# Fitting a minibinder to a flavin reductase domain

How does a small protein hold on to a surface built largely from loops and polar side chains? Our target, a bacterial FMN-binding protein with a flavin reductase domain, presents arginines and lysines, exposed backbone and a few aromatic rings. Water already serves the polar groups well, so a binder must offer something in return for displacing it.

Here is the target: MLKVIKPEAILDNPFKLIGKDQMLITACTKKISDDGNIITGRPNTMTANWGGLGVLWNKNVATVYIRPSRYTKEIIDETDTFSLSFLPERYKTALDYCGCHSGRNEDKFRATKLDVEYMNGTPWIKQARLVLFCQKLYSQELDSFKFVEEKVCNQFYRKNDFHTIYIGEITKVLAESRDLK

And here is our starting minibinder, 67 residues long: GEAEIERLRDIADTLLDKLKENGYDVDPDLFRSDPDKLLEKFAPILLHNGVLKGEEDIARIAAALRS

The two are predicted to dock like this:
């Protein structure tokens, strides 16, 4: 059972949490209907292993990086919120699937049997043990002229497909109850 | 050398393009983080299409991607 916790109560080491365990970035488009209701588009998710957790602008923030080729970028650019879902290790195969398939022409949730839930119009993954709900604050494509270590740019951006940085305020955290040892 | 590493990276980019043609939109960042797993997963497709010539190509490409 997931419970609301404060971001400061997250016990996970972010290097393992993001870099080794990986996360699902989940979003859907939003628009306002003629009568003022939020209409959500089809949800999409992608597996990511790069990101950050920190403090900026007196807010608890998450940082994610999305290449221009990812279907998720089209969705996240047309909405104001997204979620980061961290799943137990038994879902590793689902994470692998979501990292090898595009949601552009496929329903990845049906293919992986992952269930989508919504929190105030933000989709998230029910199977997660930890969920960060993020409201976008800032986005910027990495600038090729700003690489202090040029080797990094040459290594990761040979096709000029620079990631866009998204910084989101963490507005809610859901976490499973765990033994604190 | 560095010229061979660059050539192997060109081959890896071709592999990703071929996988995309076969319906697999593999995230290059996940691929570079664990190239052995993904190359092994897709080896039958890549060998069948003639993109890889043999198992030793897989090991060399994985090593180049890590460097």
């Amino acid at each position: 059972m997931l419970k609301v916790i404060k971001p400061e109560a997250i016990l996970d080491n972010p290097f393992k949490l993001i870099g080794k365990d990986q996360m699902l970035i989940t979003a859907c488009t939003k628009k306002i209907s003629d009568d003022g209701n939020i209409i959500t588009g089809r949800p999409n998710t992608m597996t990511a292993n790069w990101g950050g957790l920190g403090v900026l602008w007196n807010k608890n923030v998450a940082t994610v990086y999305i290449r221009p080729s990812r279907y998720t970028k089209e969705i996240i650019d047309e909405t104001d919120t997204f979620s980061l879902s961290f799943l137990p290790e038994r879902y590793k195969t689902a994470l692998d699937y979501c990292g090898c398939h595009s949601g552009r022409n496929e329903d990845k949730f049906r293919a992986t049997k992952l269930d989508v839930e919504y929190m105030n119009g933000t989709p998230w993954i029910k199977q997660a043990r930890l969920v960060l709900f993020c409201q976008k604050l800032y986005s910027q494509e990495l600038d090729s002229f700003k690489f202090v270590e040029e080797k990094v740019c040459n290594q990761f951006y040979r096709k000029n497909d620079f990631h866009t940085i998204y910084i989101g305020e963490i507005t809610k955290v859901l976490a499973e109850s765990r033994d604190l040892k | 050398g560095e010229a061979e590493i660059e050539r192997l990276r060109d081959i890896a980019d071709t592999l990703l393009d071929k996988l995309k043609e076969n319906g697999y939109d593999v995230d290059p960042d996940l691929f570079r983080s664990d190239p052995d797993k993904l190359l092994e997963k897709f080896a039958p497709i890549l060998l069948h299409n003639g993109v890889l010539k043999g198992e030793e190509d897989i090991a060399r490409i994985a090593a180049a991607l890590r460097s």

All the structures and binding outcomes we discuss are computed predictions, with no assay behind them. Each design is made from the best so far, which we call the reference, and is compared with it.

## Helix 1 and the loop leading into helix 2

We begin with Asp10Arg/Asp29Ser. Binder Asp10, in helix 1, forms a salt bridge with target Arg158. Asp29, in helix 2, pairs with target Arg67, hydrogen bonds to His163 and rests against Trp50. The design ranks far lower and has no reliable bound position. Both changes remove an acid facing an arginine, so either could be responsible. We keep the starting sequence.

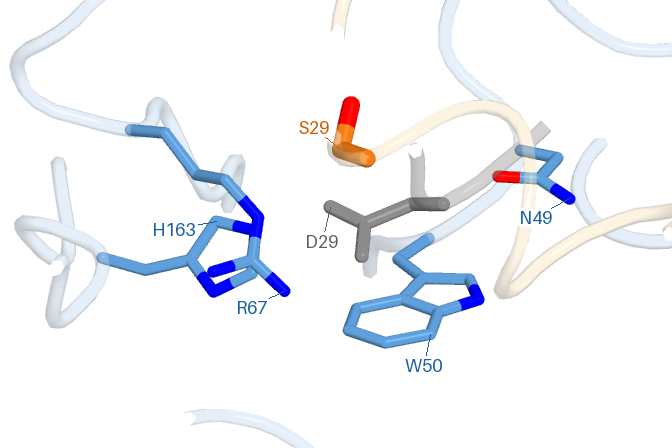
Asp29Ser laid onto the reference pose, with the old side chain gray, the new one orange, and target Asn49, Trp50, Arg67 and His163 blue. Dashes in these pictures mark polar contacts in a single prediction; some don't hold up in repeat predictions, and the text doesn't count them.

Asp27Trp falls in the binder's loop, where the backbone of Asp27 hydrogen bonds to that of target Gly99. Predicted affinity is much lower, and the pose becomes uncertain. A backbone bond may seem indifferent to the side chain, but it requires a close approach, which a bulky indole probably obstructs.

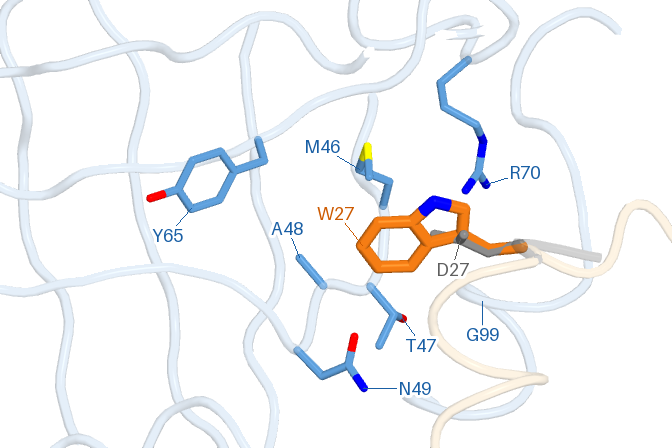
Asp27Trp among target residues including Thr47, Asn49, Tyr65 and Gly99.

Back in helix 1, Asp13Lys replaces an acid that bridges to target Arg158 and lies against Lys159. This is a far poorer predicted binder, with no dependable placement. The likely trouble is a positive charge set beside other positive charges.

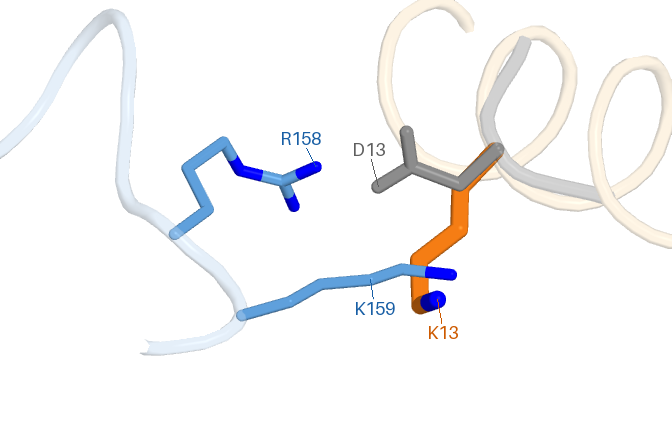
Asp13Lys laid onto the reference pose, beside target Arg158 and Lys159.

Val26Ser alters a loop residue that nestles against target Cys100. The design ranks far below the reference. We have no trustworthy complex to inspect, but a small, polar serine is plausibly a poor substitute for valine's nonpolar surface.

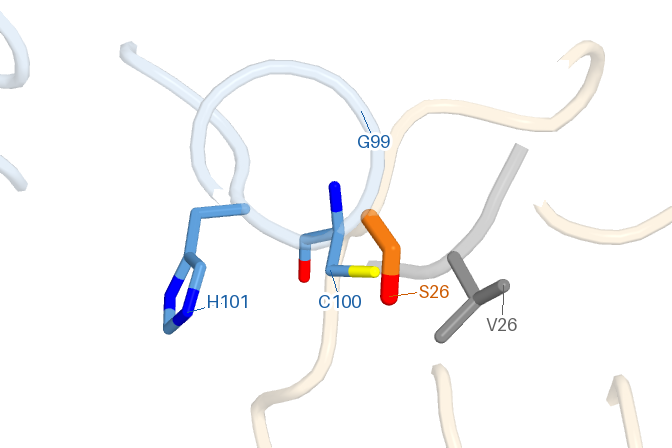
Val26Ser overlaid on the reference pose, with target Gly99, Cys100 and His101.

Now consider Asp25Ser/Pro28Glu. Binder Asp25 holds target Arg70 through a salt bridge and a backbone hydrogen bond, bonds backbone to backbone with Cys100, and touches His101 and Ser102. Pro28, in helix 2, leans on target Arg67. Predicted affinity falls sharply, and no clear pose emerges. Losing the charge partner of Arg70 is a reasonable explanation, although we cannot separate it from the proline change.

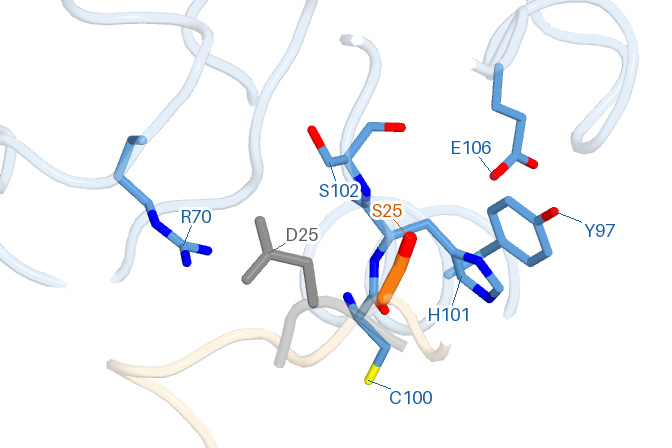
Asp25Ser laid onto the reference pose, near target Arg70, Cys100, His101 and Ser102.

Asp13Asn puts a neutral amide of similar shape in place of the acid facing target Arg158 and Lys159. It ranks far lower, leaving the binder's placement in doubt. Asparagine introduces no charge repulsion, which suggests that the negative charge itself matters here.

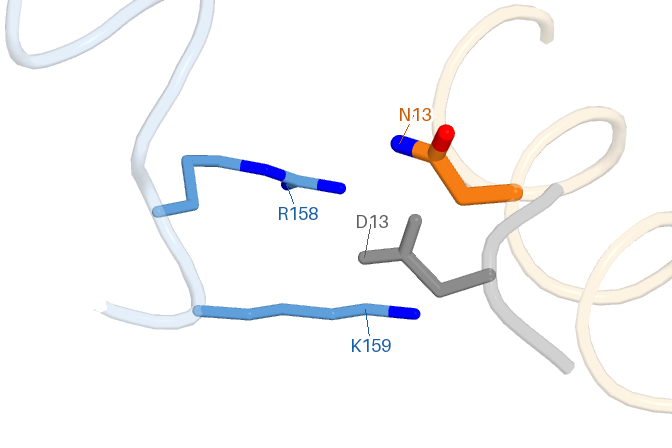
Asp13Asn beside target Arg158 and Lys159.

## Helix 2 and the contacts before it

In Pro28Asn/Arg32Glu, we exchange the proline touching target Arg67 and the helix 2 arginine lying against target Phe156. The design ranks about level with the reference, which stays as it is. Asn28 still meets Arg67, Glu32 only grazes Phe156, and binder Ser33 gains a hydrogen bond to target Trp50. These positions may be tolerant, or gains and losses may cancel.

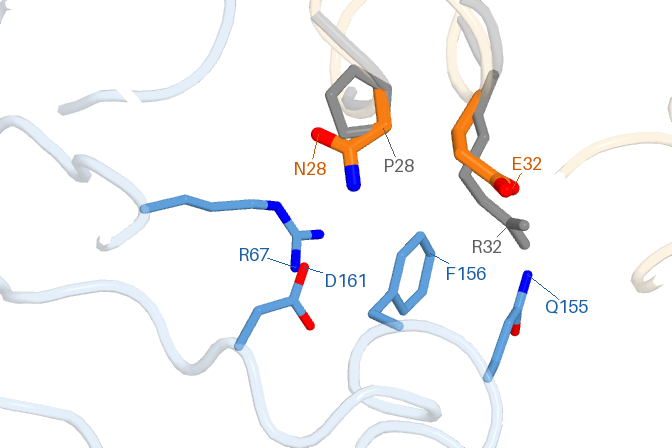
Pro28Asn/Arg32Glu with target Arg67, Gln155, Phe156 and Asp161.

Asp13Ala trims the partner of target Arg158 and Lys159 to a methyl group. The result is a poorer predicted binder. Ala13 makes no lasting contact with the target, again consistent with a need for the acid. The contacts do not explain why alanine costs less than asparagine.

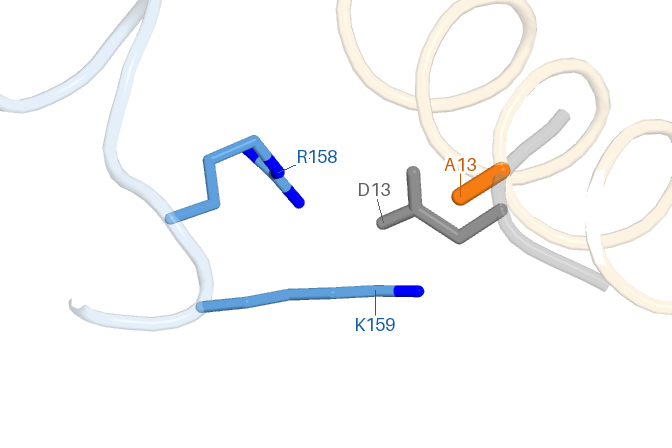
Asp13Ala with target Arg158 and Lys159.

Gly23Lys adds a long, charged side chain where the binder's loop just brushes target His101. Predicted affinity is far lower, with no convincing bound arrangement. So faint a contact hardly accounts for that. Perhaps the loop needs a backbone turn that glycine makes easily.

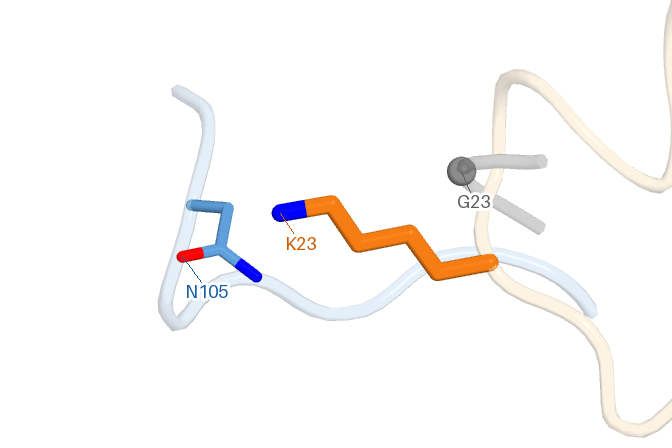
Gly23Lys near target Asn105.

Asp29Glu lengthens by one carbon the acid that meets target Trp50, Arg67 and His163. This design ranks lower, and its pose is unreliable. Since the charge is preserved, we can infer that reach and geometry also count at this position.

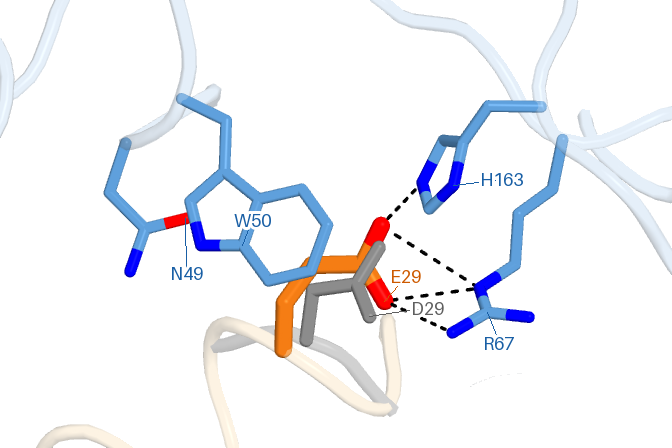
Asp29Glu among target Asn49, Trp50, Arg67 and His163.

Asp27Asn neutralizes the loop residue whose backbone bonds to target Gly99. The design ranks higher and becomes the reference. Asn27 keeps that bond and adds a hydrogen bond to the backbone of target Thr47. Nearby, binder Asp29 now also presses against target His163, and binder Ser33 bonds to target Trp50. An amide can donate a hydrogen bond where a carboxylate cannot, and it lacks tryptophan's bulk, which probably suits these close quarters.

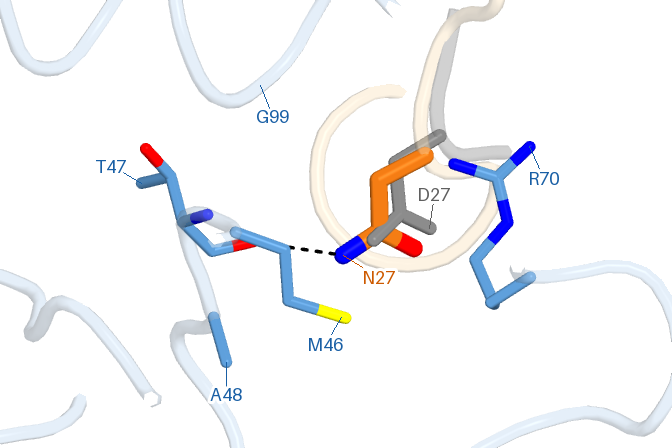
Asp27Asn with target Met46, Thr47, Ala48, Arg70 and Gly99.

With Asn27 carried forward, Asp29Asn makes the same substitution at the residue contacting target Trp50, Arg67 and His163. We get a much poorer predicted binder that cannot be placed with confidence. Asparagine cannot form the salt bridge to Arg67. Taken with the glutamate result, this suggests that position 29 needs both the charge and the length of aspartate.

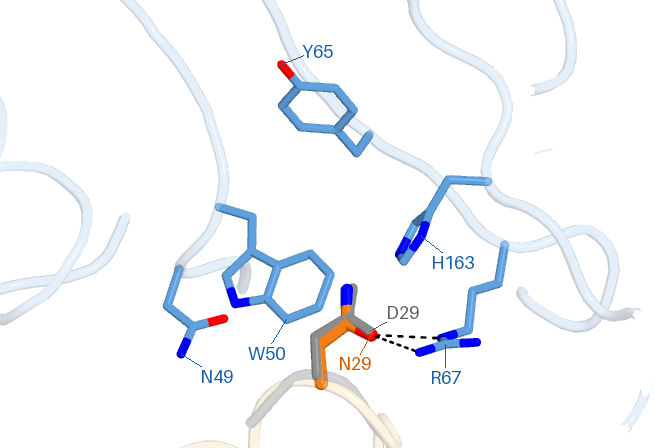
Asp29Asn among target Asn49, Trp50, Tyr65, Arg67 and His163.

## Around target Cys100 and Phe156

Asp25Tyr/Val26Met enlarges neighboring loop residues. Asp25 engages target Arg70, Ser102 and the backbone of Cys100, while Val26 sits against that same cysteine. Predicted affinity drops steeply, and there is no credible pose. As with serine at position 25, the salt bridge is no longer possible, though crowding by either new side chain could contribute too.

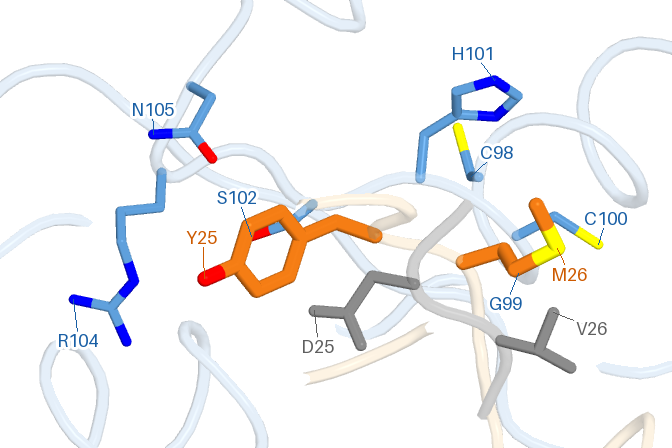
Asp25Tyr/Val26Met laid onto the reference pose, near target Gly99, Cys100, His101 and Ser102.

Next comes Arg32Tyr/Leu38Tyr. In the current reference, Arg32 lies against target Gln155 and Phe156, and Leu38, in helix 3, scarcely reaches target Cys100. This is a better predicted binder, and both changes enter the reference. Tyr32 rests on Phe156, and Tyr38 makes real contact with Cys100. Aromatic packing at the former and longer reach at the latter could each help, but we cannot assign the credit.

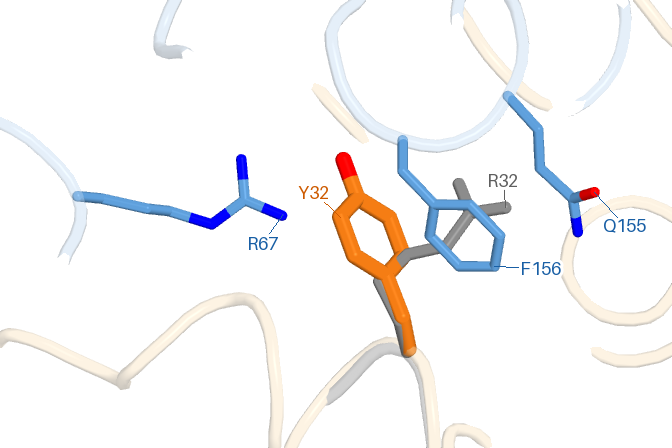
Arg32Tyr with target Arg67, Gln155 and Phe156.

## Around target Gln155 and Arg158

Arg9Asp/Tyr38Leu replaces a helix 1 arginine that lies along target Gln155 and Arg158, together with the tyrosine touching target Cys100. The design ranks lower, so Arg9 and Tyr38 stay. Asp9 still touches Arg158, but Leu38 only skims Cys100. Binder Glu6 also loses its salt bridge to target Arg158, Asp29 its packing against target His163, and Leu65 its backbone hydrogen bond to target Gln155. An extra acid near an arginine is thus no guarantee of improvement, and lost packing at either changed position may be the cause.

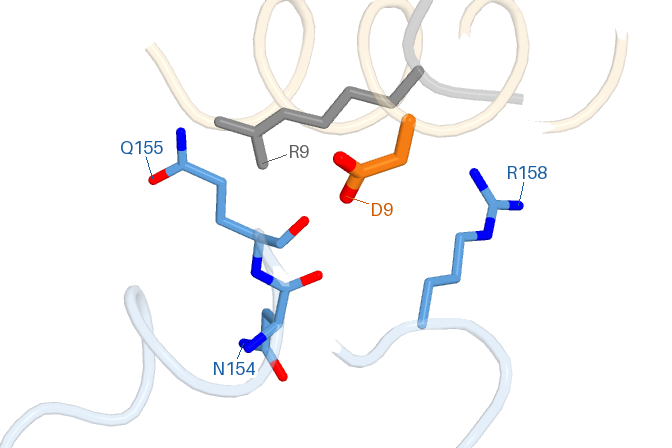
Arg9Asp beside target Asn154, Gln155 and Arg158.

Leu65Val shortens a helix 4 residue that makes a backbone hydrogen bond to target Gln155. Predicted affinity is higher, and we carry the change forward. Val65 keeps the same bond, and the only new feature is that binder Arg9 sits close to the like charge of target Arg158. These contacts do not explain the gain.

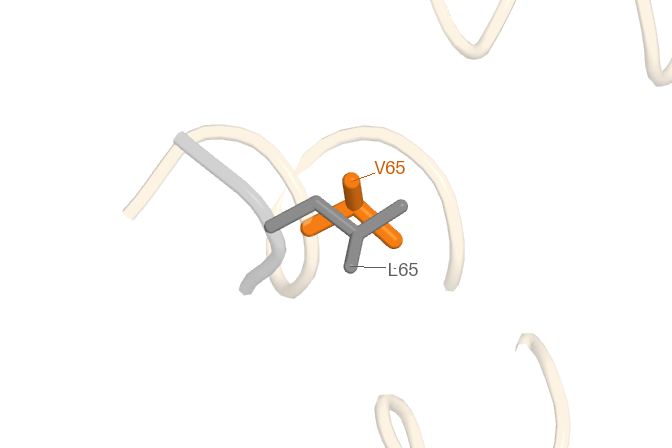
Leu65Val, with no target residue near enough to be drawn.

## The whole interface

The best design overall carries Asp27Asn/Arg32Tyr/Leu38Tyr/Leu65Val. It ranks far higher than the start, and its interface is predicted with confidence.

Its sequence is: GEAEIERLRDIADTLLDKLKENGYDVNPDLFYSDPDKYLEKFAPILLHNGVLKGEEDIARIAAAVRS

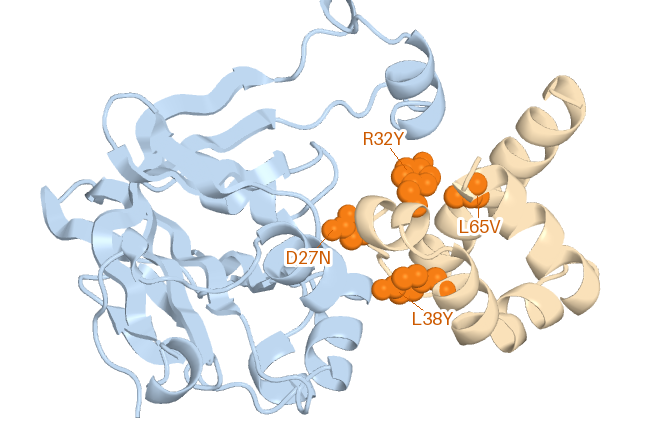
The final complex, with the target pale blue, the binder pale orange and the side chains that differ from the start as orange spheres.

So what does this target want? The predictions favor acids placed against its basic residues: binder Asp13 at target Arg158 and Lys159, Asp29 at target Arg67, and probably Asp25 at target Arg70, although that position changes only in pairs. Binder Glu6, Asp10 and Asp17 add to the acidic face of helix 1.

In the binder's loop, they favor glycine at 23, a nonpolar valine at 26 against target Cys100, and a compact hydrogen bond donor, asparagine, at 27 beside the backbone of target Thr47. Farther along the binder, they favor tyrosines at 32 and 38, taken together, and valine at 65 for reasons that remain unclear.

By the same predictions, we should avoid neutralizing or reversing the charge of Asp13, neutralizing or lengthening Asp29, making position 26 small and polar, and putting large side chains at 23 or 27.